# Mutating a minibinder against a DUF3990 protein

Our target is the DUF3990 domain-containing protein from Eubacteriales.

Target sequence: MKNLYHGTIYLFDEINVSEGRGYKDFGKGFYATAIPAHAERIAIRNKHIAERKREHMIKTQHIKLNPIIAYRYNLIFNEQIDGLSVKVFDKADSEWLRFIVSNRKVKTSAHEFDIVIGPTADAETTAIINDYYDELEAQNYSEEICQKVISELKPENLPKQYFFRTEKAIKTLSFDTIKRQVIG

Starting binder sequence: MARKFNLDDFGDDAQEILDFASDVADEALDKDPRDYYLYLYELFDGDQDKASAAYQLFRVFYDLLRRQ

Computed backbone of the complex, before any changes:
Amino acid sequence: MKNLYHGTIYLFDEINVSEGRGYKDFGKGFYATAIPAHAERIAIRNKHIAERKREHMIKTQHIKLNPIIAYRYNLIFNEQIDGLSVKVFDKADSEWLRFIVSNRKVKTSAHEFDIVIGPTADAETTAIINDYYDELEAQNYSEEICQKVISELKPENLPKQYFFRTEKAIKTLSFDTIKRQVIG
Amino acid sequence: MARKFNLDDFGDDAQEILDFASDVADEALDKDPRDYYLYLYELFDGDQDKASAAYQLFRVFYDLLRRQ
Repeated sequence: MKNLYHGTIYLFDEINVSEGRGYKDFGKGFYATAIPAHAERIAIRNKHIAERKREHMIKTQHIKLNPIIAYRYNLIFNEQIDGLSVKVFDKADSEWLRFIVSNRKVKTSAHEFDIVIGPTADAETTAIINDYYDELEAQNYSEEICQKVISELKPENLPKQYFFRTEKAIKTLSFDTIKRQVIG
Repeated sequence: MARKFNLDDFGDDAQEILDFASDVADEALDKDPRDYYLYLYELFDGDQDKASAAYQLFRVFYDLLRRQ
């Protein structure tokens, strides 16, 4: 059993893979972290983004909306994952780089794993990968260009996430005693 | 090198890209501008063309504002 956390602006009483958005490092599904502060930062960022979209919409459409609240959900992960297909990236290497870029290109997922565990790109890493877009595409993600990009990263510092793609995978998660907490 | 873009290719969305890039640059003046690529990516719901365009415009505005 392992404690995991999920940061969001949405209220829910059931964990659901269909509410996730695609174009993300590991694809469309449910993301969790073992670091409470990491989940809280994600929730606050998502609140800030939603508030900015709201301000833009109010200026153009003159509507009133409910408050946006950031939550941290507290989860229990059952690590007895027999019968599930699981991919683990121990580090941010070339295989990892190709994997996250391929998933960012699609609305769903570019793989069939039930669970993916590994580092996810932080803000700086995402910006660096974007800065190398032309070179990565031109060289078709050769080992040489991938290693060059990775040398610019601080891969040991990237936060680890747990990604759950399927309903089978979600059955390994349950809510902790205190299901969620208001962060802001 | 980041994705090349022509703002006119976004049609009616061009003004939204400009507006968000400018607003975010004002907020980011005392912060690392690279922290905002992921923010803009999520703001545009993972649309890499819009996010890249917004980020490049954001960097131009950020640089101009810091010189004041």

Every structure and outcome here is predicted rather than measured, and real binding may differ.

## S52D

We begin in the binder's third helix, where Ser52 just grazes target Asn130. With S52D, the binder likely ranks far below the parent sequence, our running best, which for now is the starting design. The variant has no reliable placement on the target. Perhaps a charged side chain is hard to accommodate here.

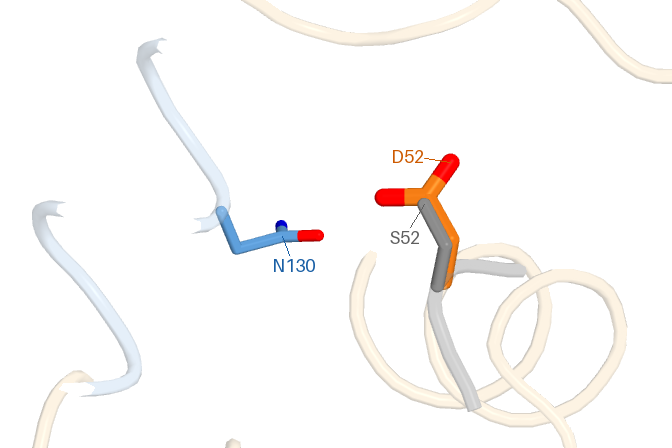
S52D beside target Asn130, with the old side chain in gray, the new one in orange and the target in blue. Only one of the repeated predictions is pictured each time, with dashes for its possible hydrogen bonds; the text follows the consensus of the predictions, so the two can differ.

## L38A, Y41H and D45Y

Binder Leu38, in the second helix, rests against target Ala123 and Thr126, while Tyr41 lies against target Tyr23 and hydrogen bonds to its backbone. In the following loop, Asp45 makes a backbone hydrogen bond to target Arg21 and a salt bridge with Lys53. After L38A, Y41H and D45Y, the predicted interface is far less stable. No clear binding mode emerges, and we cannot divide the blame among the mutations.

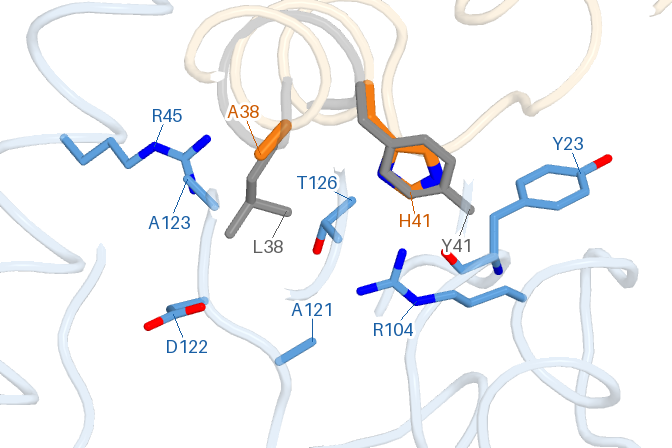
L38A and Y41H, with target residues including Tyr23, Ala123 and Thr126.

## D45Y

Now take D45Y alone, replacing the aspartate that meets target Arg21 and Lys53. The complex is likely far looser than with the parent sequence. Its geometry is uncertain, but tyrosine cannot form the salt bridge, and its bulk may add to the cost. This mutation could be enough to explain the previous result.

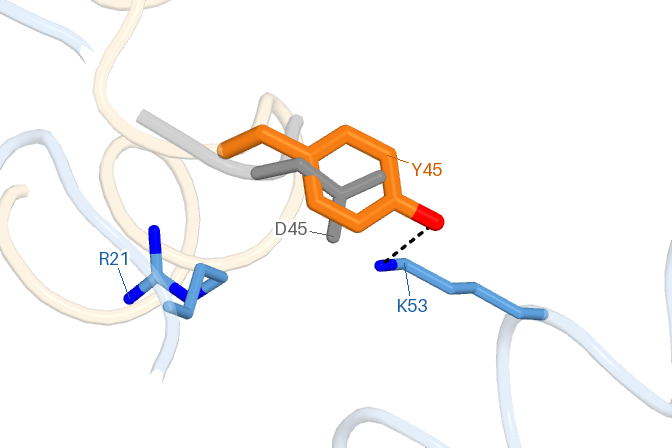
D45Y beside target Arg21 and Lys53.

## A2L, F20D and Y39R

Binder Ala2 brushes target Asn130, Asp131 and Asp134, and Phe20, in the first helix, leans on target Arg52 and His56. In the second helix, Tyr39 touches target Ile49 and hydrogen bonds to His48 and Arg52. The prediction for A2L, F20D and Y39R suggests much poorer binding. We get no trustworthy arrangement, though losing two aromatic rings and bringing an arginine toward target Arg52 could both hurt.

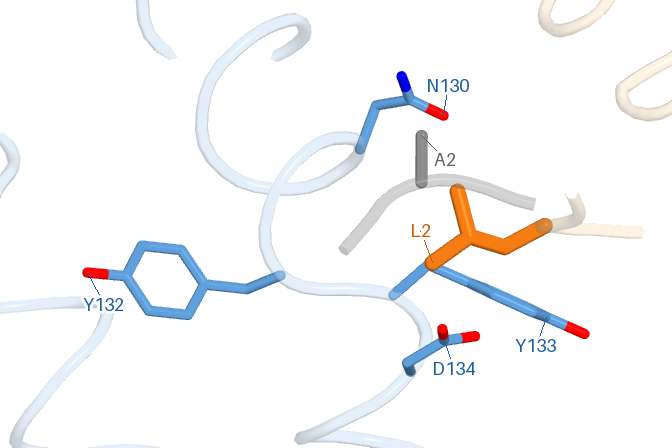
A2L laid onto the parent's pose, near target Asn130, Tyr132, Tyr133 and Asp134.

## Y37T, Q48E and S52L

The binder's Tyr37 lies across target Thr126, Ala127 and Asn130, hydrogen bonding to the last. In the third helix, Gln48 bonds to the backbone of target Arg104, and Ser52 sits by target Asn130. We apply Y37T, Q48E and S52L, and what follows is a large predicted impairment. The binder finds no dependable position, possibly in part because threonine covers much less surface than tyrosine.

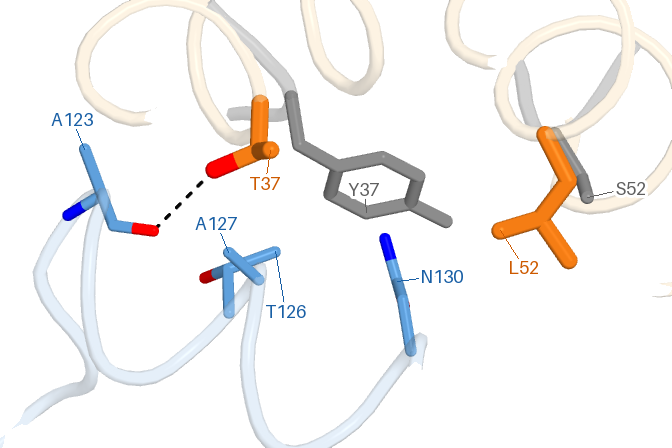
Y37T and S52L with target Ala123, Thr126, Ala127 and Asn130.

## R34G, L38E and L43F

Along the binder's second helix, Arg34 pairs with target Glu124 and touches Ala127, Leu38 meets target Ala123 and Thr126, and Leu43 nestles among target Ile49, Arg52 and Lys53. With R34G, L38E and L43F, the binder likely ranks far below the parent sequence. The new contacts are unresolved. Glycine removes a salt bridge and may weaken the helix, and phenylalanine may fit poorly, but no mutation is isolated.

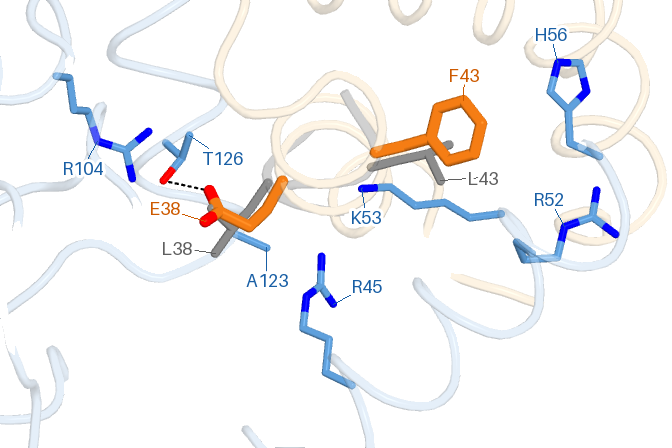
L38E and L43F, with target residues including Arg52, Lys53, Arg104 and Thr126.

## R3S

Near the binder's N-terminus, Arg3 lies against target Tyr133. After R3S, the interface is predicted to be far less stable, and no convincing complex forms in the model. Serine is probably too short to reach the ring, which suggests that this terminal loop helps anchor the binder.

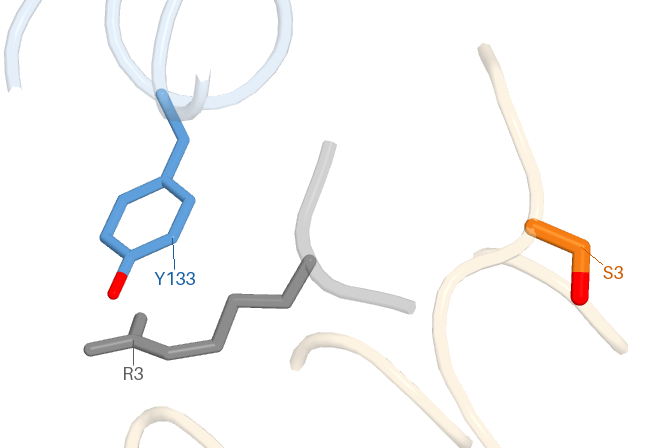
R3S laid onto the parent's pose, beside target Tyr133.

## R3H, D23N and L43I

Here R3H changes that same partner of target Tyr133, D23N alters a first-helix residue skimming target Arg52, and L43I reshapes the leucine against target Ile49, Arg52 and Lys53. The complex is likely much looser than with the parent sequence. With no credible structure to inspect, we can suspect the loss of Arg3 without clearing the other mutations.

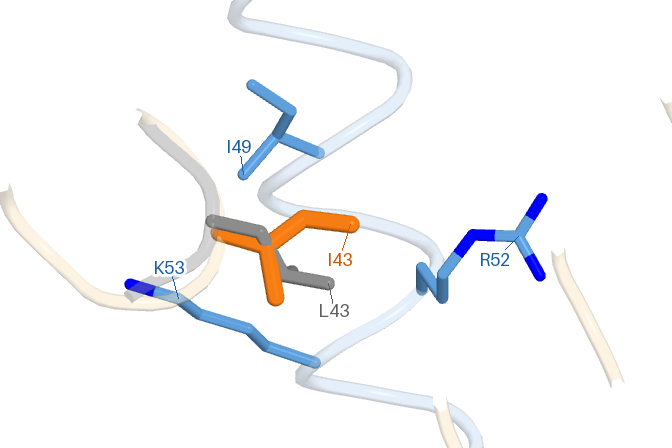
L43I laid onto the parent's pose, among target Ile49, Arg52 and Lys53.

## L38I

L38I swaps the leucine against target Ala123 and Thr126 for its isomer. The calculation suggests poorer binding, though the drop is smaller than those so far. The placement is again uncertain. Since the side chain stays hydrophobic, the cost may come from branching closer to the helix backbone.

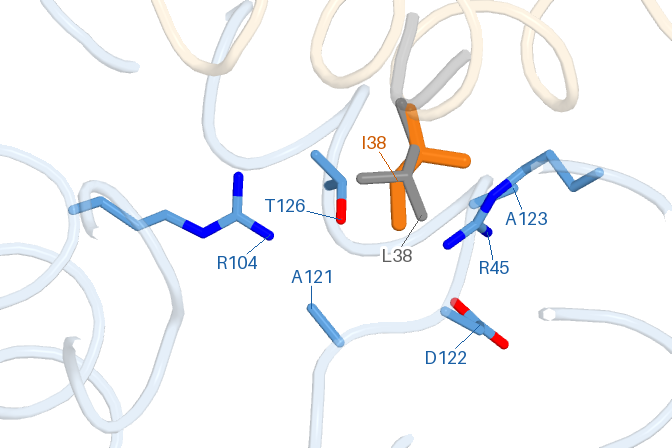
L38I, with target residues including Arg45, Arg104, Ala123 and Thr126.

## D45L

We return to the binder's loop aspartate, beside target Arg21 and Lys53, with D45L. The expected consequence is impaired binding. Leu45 keeps the backbone hydrogen bond and rests against Arg21, but the salt bridge to Lys53 is gone. Elsewhere, binder Glu27 loses its hydrogen bond to target His48. Both leucine and tyrosine fare worse than aspartate, so the negative charge probably matters.

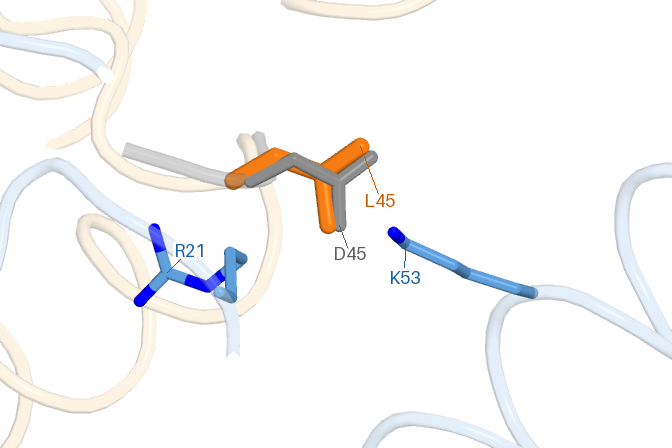
D45L beside target Arg21 and Lys53.

## R3A, D35N and L38H

Binder Arg3 contacts target Tyr133, Asp35 lightly touches target Ala123, and Leu38 sits on target Ala123 and Thr126. With R3A, D35N and L38H, the binder likely ranks far below the parent sequence, which is still the starting design. No well-defined complex appears. Shortening Arg3 may suffice to explain this, although the other mutations could contribute.

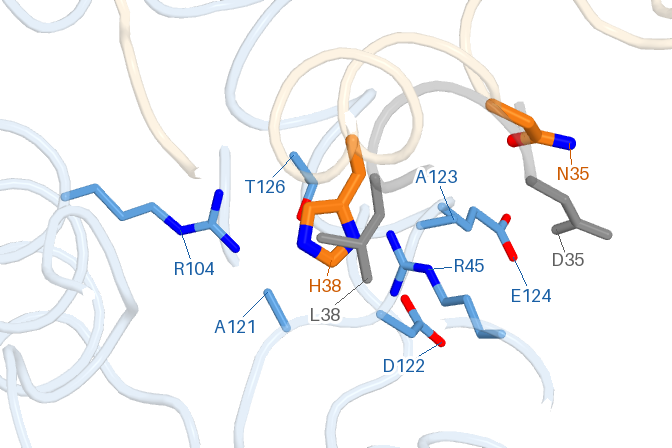
L38H and D35N, with target residues including Arg104, Ala123 and Thr126.

## Y39E, R59K and Y62R

Binder Tyr39 faces target His48, Ile49 and Arg52, whereas Arg59 and Tyr62, in the third helix, have no lasting target contact. After Y39E, R59K and Y62R, the modelled interface is plausibly more stable, and this variant becomes the parent sequence.

Glu39 retains the His48 hydrogen bond and the Ile49 contact, and adds a salt bridge with Arg52. Binder Lys59 only grazes target Asp131, and Arg62 remains unengaged. Elsewhere, binder Arg3 gains a salt bridge with target Asp134 and binder Asp19 bonds to target His56, while binder Met1 loses its backbone hydrogen bonds. Charge pairing at position 39 is an attractive explanation, but the mutations come together.

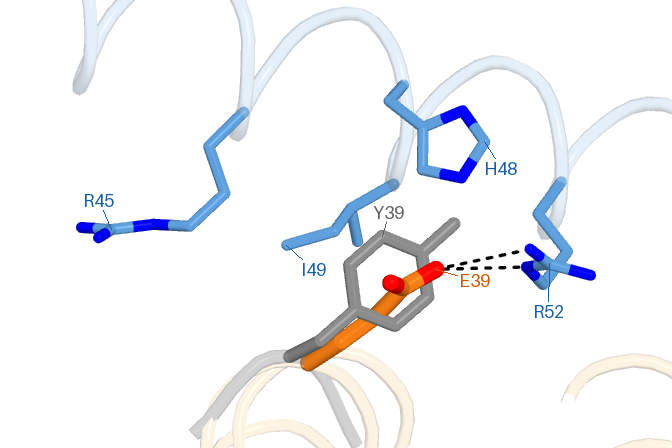
Y39E with target Arg45, His48, Ile49 and Arg52.

## V24E, Y37F and E39L

Binder Val24 touches target Arg52 from the first helix, Tyr37 hydrogen bonds to target Asn130, and Glu39 engages target His48 and Arg52. The complex bearing V24E, Y37F and E39L is likely far looser than with the parent sequence.

Glu24 pairs with Arg52 and bonds to target His56, which binder Asp19 releases. Phe37 keeps its packing but lacks the hydroxyl, and Leu39 offers only nonpolar contact with target Ile49 and Arg52. Target His48 loses its hydrogen bonds from both binder positions 27 and 39. These polar losses may outweigh the gains.

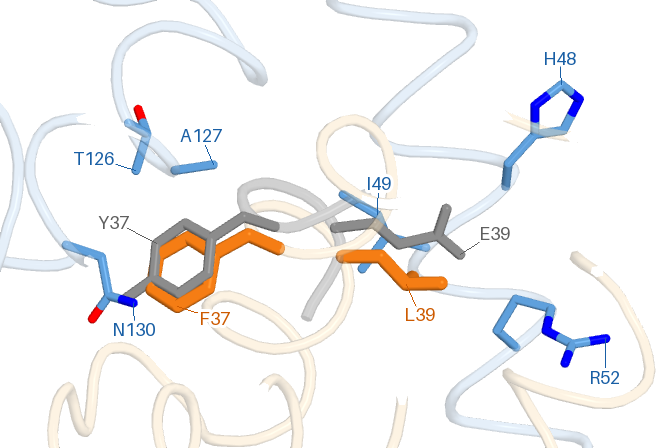
Y37F and E39L, with target residues including His48, Arg52 and Asn130.

## D35L, L38E and L65R

In the parent sequence, Asp35 skims target Ala123, Leu38 now lies against target Arg45 and Ala123, and Leu65, in the third helix, has no steady partner on the target. Evaluating D35L, L38E and L65R suggests better predicted binding, so all three carry forward.

Glu38 forms a salt bridge with target Arg104 and a hydrogen bond to Thr126, while Leu35 and Arg65 add no contacts. That makes Glu38 a plausible, unproven source of the gain. Recall that L38E also appears alongside R34G and L43F. That loss may reflect those companions or the earlier parent sequence.

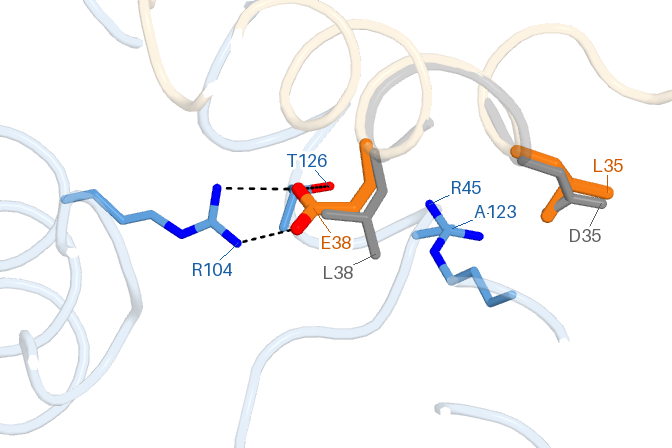
L38E and D35L with target Arg45, Arg104, Ala123 and Thr126.

## E39F, Y41F and L43F

Binder Glu39 bonds to target His48 and Arg52, Tyr41 bonds to the backbones of target Tyr23 and Arg104, and Leu43 fits against target Ile49, Arg52 and Lys53. We introduce E39F, Y41F and L43F, and a large impairment of binding is predicted.

Phe39 and Phe41 still touch the target but make none of those polar bonds. Phe43 contacts target Lys53 and His56, leaving Ile49 and Arg52. Aromatic surface seems a poor substitute here, even with new salt bridges elsewhere.

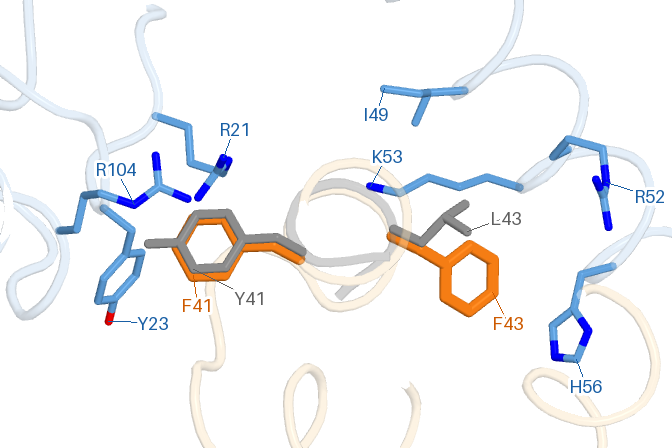
Y41F and L43F, with target residues including Tyr23, Lys53, His56 and Arg104.

## R34F

Binder Arg34 lies along target Glu124 and Ala127, forming a salt bridge with the glutamate. With R34F, the binder likely ranks far below the parent sequence. Phe34 touches both residues and also target Ile128, but cannot pair with the charge, which is probably the main cost. Binder Arg3 and Tyr41 also lose their packing against target Tyr133 and Tyr23, respectively.

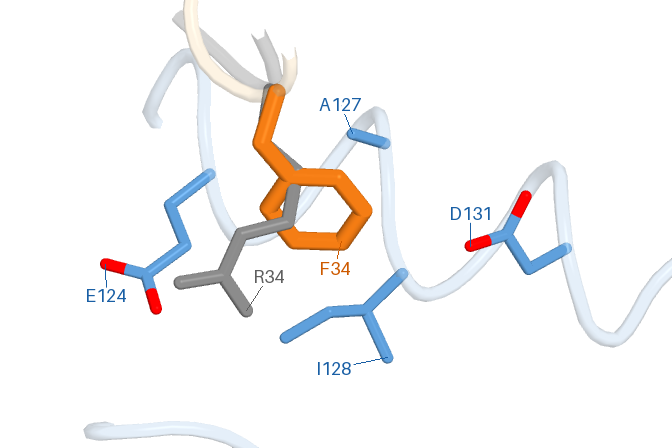
R34F with target Glu124, Ala127, Ile128 and Asp131.

## Q56E

In the binder's third helix, Gln56 makes only glancing contact with target Asn130 and Asp131. After Q56E, the computed interface is plausibly more stable, and we keep the mutation. Glu56 sits near the like-charged Asp131, which should be unfavorable. Binder Arg3 gains a hydrogen bond to target Asn130, but the contacts do not clearly explain the improvement.

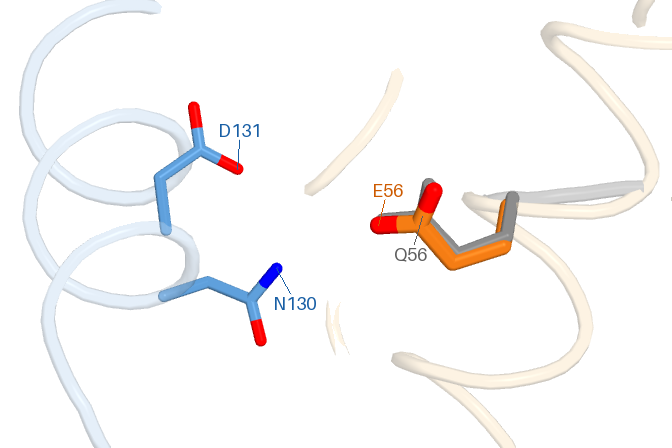
Q56E beside target Asn130 and Asp131.

## What this target wants from a binder

The best design carries D35L, L38E, Y39E, Q56E, R59K, Y62R and L65R, and is predicted to bind far better than the starting design.

Final sequence: MARKFNLDDFGDDAQEILDFASDVADEALDKDPRLYYEELYELFDGDQDKASAAYELFKVFRDLRRRQ

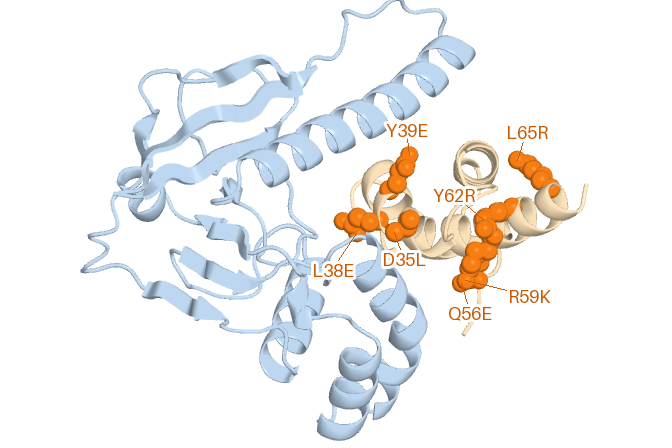
The final complex, with the target in pale blue, the binder in pale orange and the mutated side chains as orange spheres.

The predictions favor acidic side chains facing the target's basic residues. Binder Glu38 pairs with target Arg104, Glu39 with target Arg52, and Asp45 with target Lys53, although only position 45 has its charge tested by single mutations. Binder Asp23, Glu27 and Glu42 extend that network to target Arg52 and Arg21.

Opposite the target helix that carries Glu124 and Asp134, the predictions favor arginine at binder positions 34 and 3. They also prefer glutamate to glutamine at 56, for unclear reasons. The best design retains Phe20 and Leu43 for packing around target Arg52, Tyr37 against target Asn130, and Tyr41 for hydrogen bonds to the target backbone, though the evidence for these comes from combined mutations.

The changes to avoid, by these predictions, are aspartate at binder position 52, isoleucine at 38, a shorter side chain at 3, and trading the binder's salt bridges and hydrogen bonds for hydrophobic bulk.